Sequence changes in a minibinder against Klebsiella pullulanase

The target is pullulanase from Klebsiella: MDYSLQDNNYNVGMPRSSDDGSNYDIIARVKDWVATPGEAELKQMTAFYQELTALRKSSPLFTLGDGATVMKRVDFRNTGADQQTGLLVMTIDDGMQAGASLDSRVDGIVVAINAAPESRTLQDFAGTSLQLSAIQQAAGDRSLASGVQVAADGSVTLPAWSVAVLELPQGESQGAGLPVSSK

The starting binder is: SKEKKLERIRKKMEKIVKKMQKLKKELYKAKKKGKKIKARDFFYKFFDLFLDFNVNSRKFKLIASSS

Every structure and effect reported here comes from prediction, not measurement.

Round 1 makes V17→T + K31→D + L62→W in the starting binder, the initial parent sequence. The predicted binding verdict: much worse. Binder K31 paired with target D75 and touched M71 and V74, whereas D31 holds no steady contact, perhaps because the two acids repel. Binder T17 moves from target A115 to L88, W62 trades target Q44 and M45 for W33 and E41, and the binder shifts.

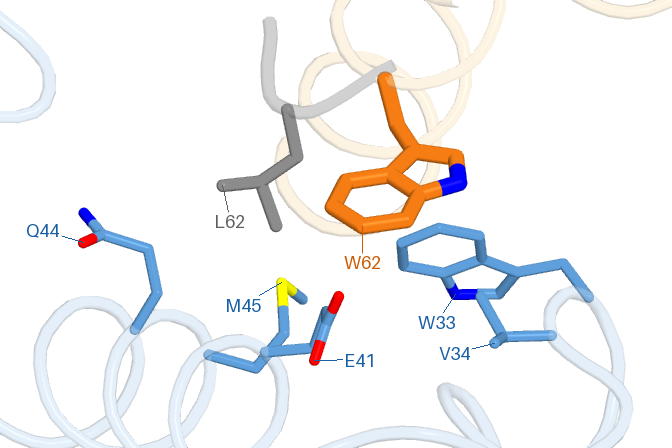
L62→W, with the old side chain gray, the new one orange, and target W33, E41, Q44 and M45 blue. These views use one predicted model apiece and draw its polar contacts as dashes; only those that persist from model to model count as bonds in the text.

Round 2 is E14→T + K61→I. This variant's predicted affinity is lower than that of the parent sequence. The shorter T14 loses the packing E14 had against target W161, and I61 gives up a faint contact around target D141 and L144. The salt bridge from binder K31 to target D75 also goes.

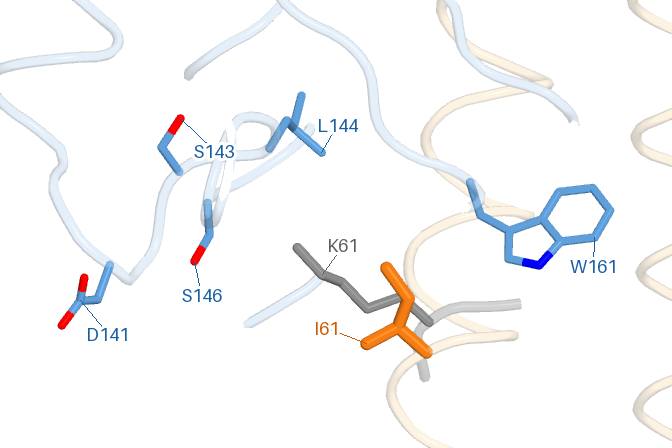
K61→I beside target D141, S143, L144 and S146.

In round 3, per the model, L27→E + K36→N probably impairs recognition of the target severely. Binder L27 lay against target V74; E27 touches F76 but brings a negative charge close to target D75, a plausible penalty. Binder N36 only grazes target G67 and A68, where the lysine rested, and binder Y28 loses both its hydrogen bonds.

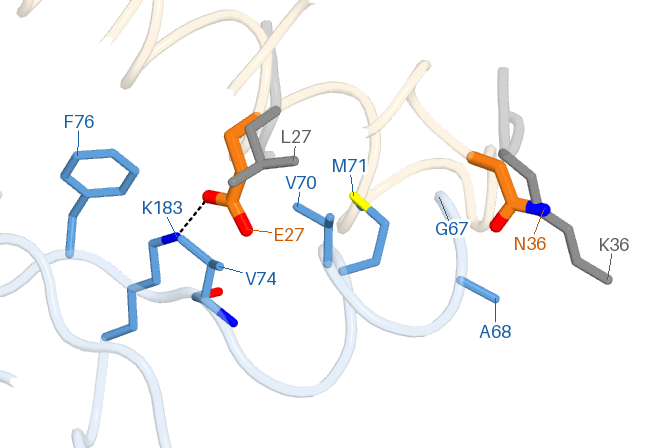
L27→E + K36→N with target G67, A68, V74 and F76.

Round 4 tries K24→L + L27→G + F43→H, and the computed outcome for target engagement is a large loss. The variant cannot be placed reliably, so its contacts are unknown. In the parent sequence, F43 sits among target L64, V70, V74 and I92, while K24 and L27 cover target F76 and V74. A polar histidine and a missing side chain likely suit this greasy patch poorly.

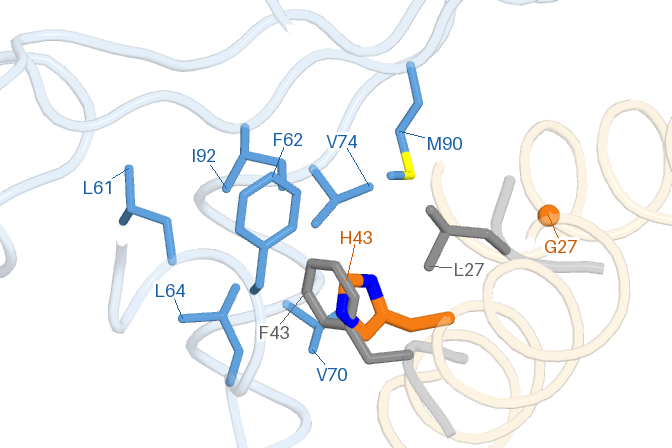
F43→H + L27→G with target L64, V70, V74 and I92.

Under K31→D + N54→Y in round 5, modelled affinity moves sharply downward. Binder D31 again loses the lysine's hold on target M71, V74 and D75. Binder Y54 keeps target F48 and L144 but exchanges L52 and V163 for M45. The binder repositions, and its first helix loses contacts with target W161 and A115.

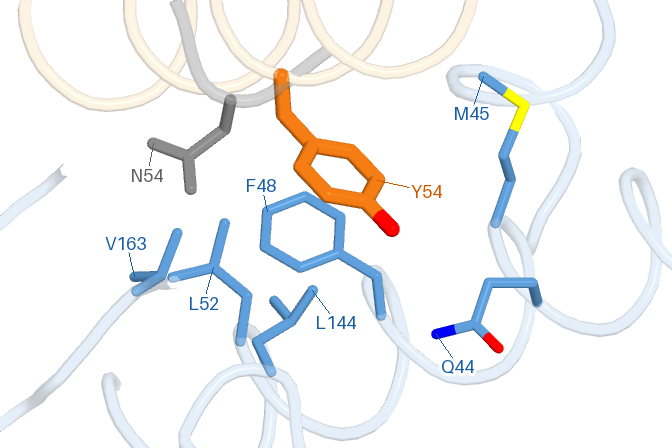
N54→Y among target M45, F48, L52, L144 and V163.

Introducing K31→D + F43→I in round 6 is expected to lower binding greatly. Binder D31 retains only target M71, and I43 reaches only V70 in the target's hydrophobic cluster. Isoleucine may be too small to replace the ring, although the accompanying aspartate could also account for the loss.

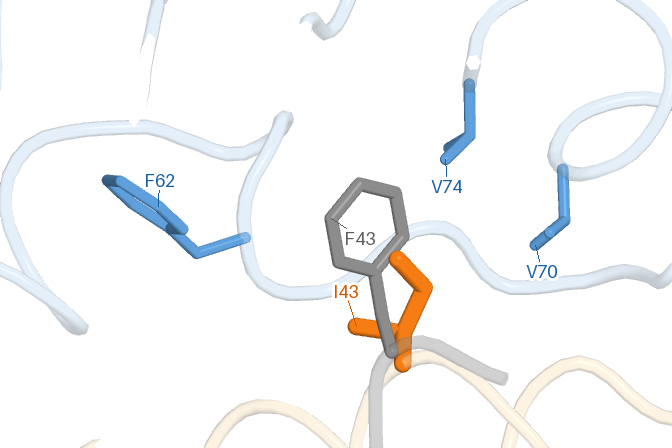
F43→I near target F62, V70 and V74, with the old binder overlaid on the new pose.

Round 7 pairs G34→I + N54→Y. The computed verdict on binding: worsened. Binder I34, in the loop between the helices, finds no lasting partner where glycine skimmed target M71. Binder Y54 now hydrogen-bonds to target E51 and keeps L52, L144 and V163, but leaves F48. Binder E14 also comes off target W161, so one new hydrogen bond apparently does not outweigh the other effects.

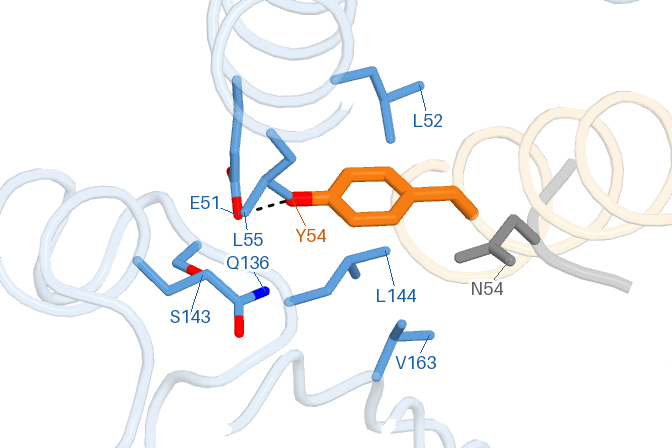
N54→Y with target E51, L52, L144 and V163.

Round 8 is K31→I + F47→Y, whose predicted affinity seems about the same as that of the parent sequence. Binder I31 still leans on target M71 but loses the D75 salt bridge and the V74 backbone bond. Binder Y47 keeps target F62 and adds R56. Either those polar links are dispensable or the tyrosine compensates. Neither change is kept.

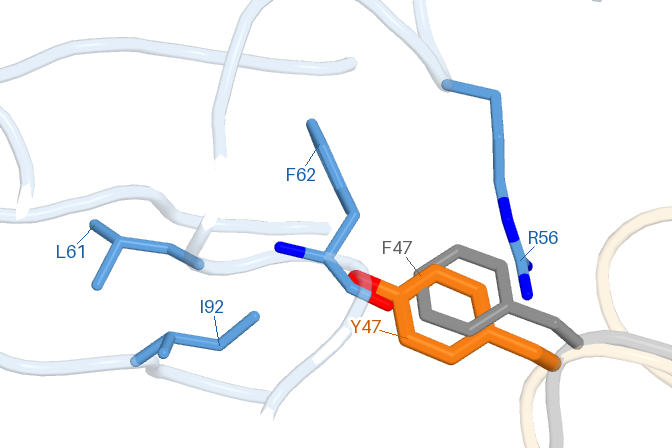
F47→Y beside target R56 and F62, with the old binder overlaid on the new pose.

In round 9, the model suggests that A30→K + K31→Y + K36→N strongly impairs recognition. No dependable binding arrangement emerges, so new contacts cannot explain it. The three original binder residues together faced target G67, A68, M71, V74 and D75, and altering them at once may unseat this end of the helix pair.

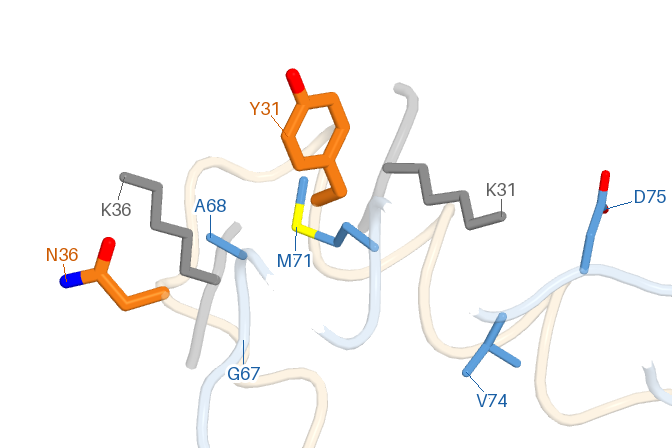
K31→Y + K36→N near target G67, A68, M71 and D75, with the variant overlaid on the earlier pose.

Round 10 brings A30→D + L51→Q, and the predicted result for engagement is a large loss. Binder D30, like the alanine, only brushes target M71, while Q51 makes closer contact with target Y49 and L52 than leucine did. The contacts do not explain the drop. Aspartate's poor fit in helices, or an amide against nonpolar groups, might contribute.

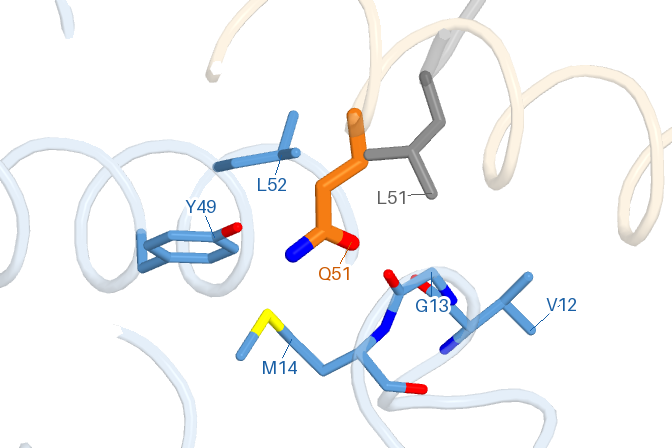
L51→Q beside target Y49 and L52.

With R10→Y + Y28→N + K36→R in round 11, computed affinity falls steeply. Binder Y10 preserves contact with target W161, but R36 slips off target G67 and A68, and the binder moves. Binder Y28 lay on target F76 and hydrogen-bonded to its backbone and to D75. The much shorter N28 scarcely reaches D75, making it a likely contributor.

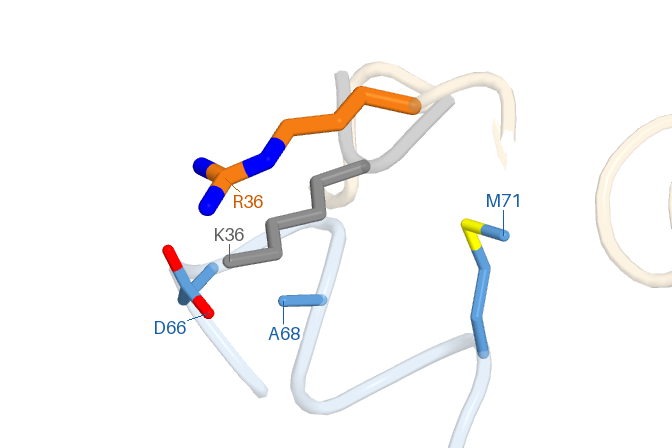
K36→R near target D66, A68 and M71, with the old binder overlaid on the new pose.

Round 12 introduces K24→Q + S57→H, which is predicted to lower binding substantially. Local contacts survive: binder Q24 stays on target F76, and H57 keeps the serine's bond to the target W161 backbone while adding packing there. Yet the binder shifts, and its K36 leaves target G67 and A68. The bulkier histidine may push it out of position.

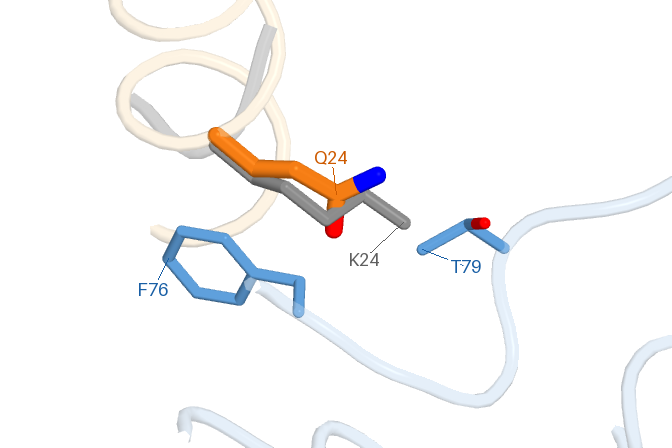
K24→Q with target F76 and T79, the old binder overlaid on the new pose.

Round 13 makes M13→Y + E14→Y + F46→H. The modelled binding verdict: far worse. There is no trustworthy placement to inspect. In the parent sequence, M13 and E14 touch target W161, and F46 rests on target L88 and M90. Two tyrosines could crowd the tryptophan, and histidine may be too polar for the leucine and methionine.

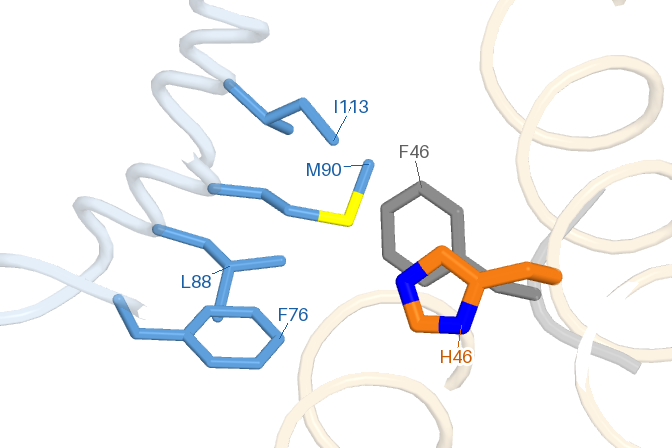
F46→H among target F76, L88, M90 and I113, with the variant overlaid on the earlier pose.

Round 14 is M13→L + L27→I, and its computed affinity appears far lower than that of the parent sequence. Binder L13 still meets target W161, while I27 switches from target V74 to F76. The binder resettles, losing the contacts of its E14 and K36. Altered side-chain branching may matter, but the contacts give no clear reason for so large an effect.

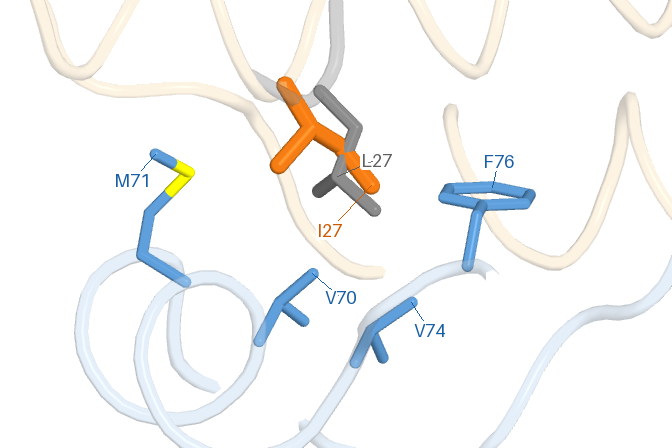
L27→I near target V74 and F76, with the old binder overlaid on the new pose.

In round 15, per the model, K35→D + N54→K probably enhances recognition. Binder K54 forms a salt bridge with target E51 and lies along L52, L55 and V163. Lysine seems suited to this spot, its carbon chain covering nonpolar residues while its charged tip reaches the acid. Binder loop position 35 only grazes target M71 before and after, so K54 is the likelier cause, though it is not tested alone. Both changes enter the parent sequence.

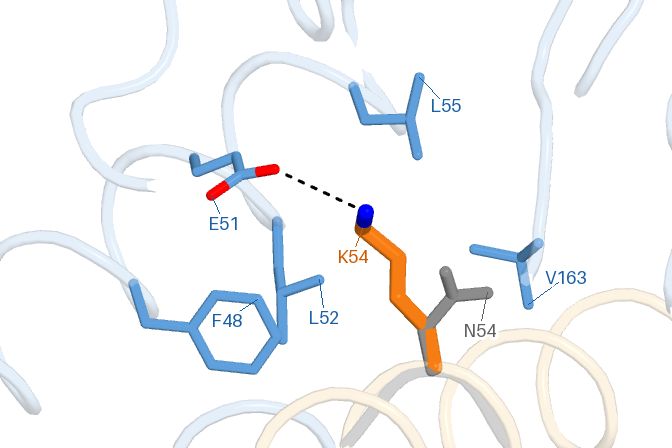
N54→K with target E51, L52, L55 and V163, the old binder overlaid on the new pose.

Round 16 tries V17→F + L27→Y + K61→H, and the predicted outcome for engagement is an improvement. Where binder V17 touched only target A115, F17 also covers G86, L87, L88 and I113. Binder L27 had only glancing contacts in this parent sequence; Y27 presses on target V70, M71 and V74 and hydrogen-bonds to the V70 and V74 backbone. Binder H61 replaces a contact with target S162 with bonds to the backbone of A145, A160 and W161. These gains seemingly outweigh binder K31 losing its links to target V74 and D75. All three changes are carried forward, with no way to divide the credit.

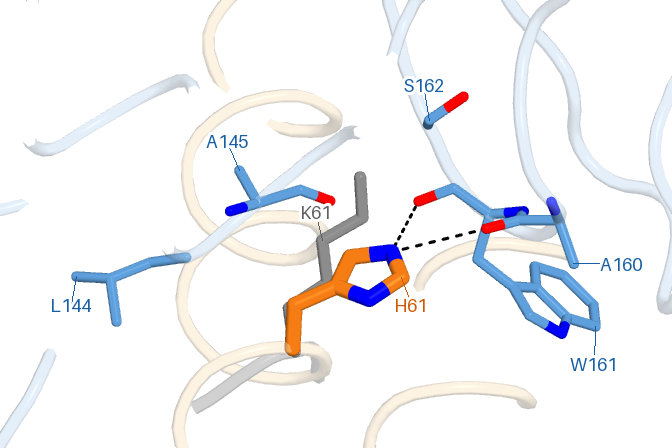
K61→H with target A145, A160, W161 and S162.

Under I9→Y + L62→Y in round 17, modelled affinity is essentially unmoved. Binder position 9 has no stable target contact with either residue. Binder Y62 keeps target W33, adds V34 and hydrogen-bonds to E41, but these peripheral contacts seem to add little. The parent sequence stays as it is.

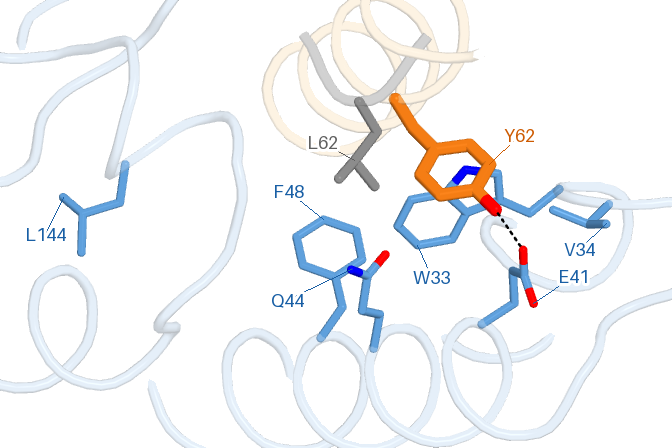
L62→Y beside target W33, V34 and E41.

The best design overall carries V17→F + L27→Y + K35→D + N54→K + K61→H and has a confidently predicted interface: SKEKKLERIRKKMEKIFKKMQKLKKEYYKAKKKGDKIKARDFFYKFFDLFLDFKVNSRKFHLIASSS

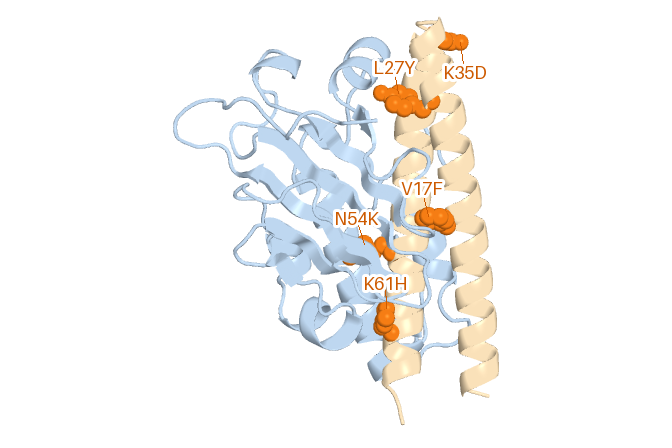
The final complex, with the target pale blue, the binder pale orange and side chains that differ from the start as orange spheres.

The predictions favor a binder with an aromatic, nonpolar center. Binder F42, F43, F46, F47, F50 and F53 cover a target surface running from F62 and V74 through L88 and M90 to I113 and V163, and F17 and M20 extend that cover. Binder R10, M13, E14 and F60 surround target W161, whose backbone bonds to the small S57.

Around this center, the predictions favor side chains that combine packing with a polar bond: binder Y27 at the target V70 and V74 backbone, Y28 at target D75 and F76, K54 between target E51 and D141, and H61 at the target A145, A160 and W161 backbone. The salt bridge from binder K31 appears optional, and extra bulk at binder position 62 brings no predicted gain.

The predictions disfavor acids at binder positions 27 and 31 near target D75, histidine in place of F43 or F46, smaller residues at 28 or 43, and tyrosine at 54. Even conservative changes can accompany a displaced binder and much weaker predicted binding. Because every round combines changes, each of these single-position preferences remains an inference.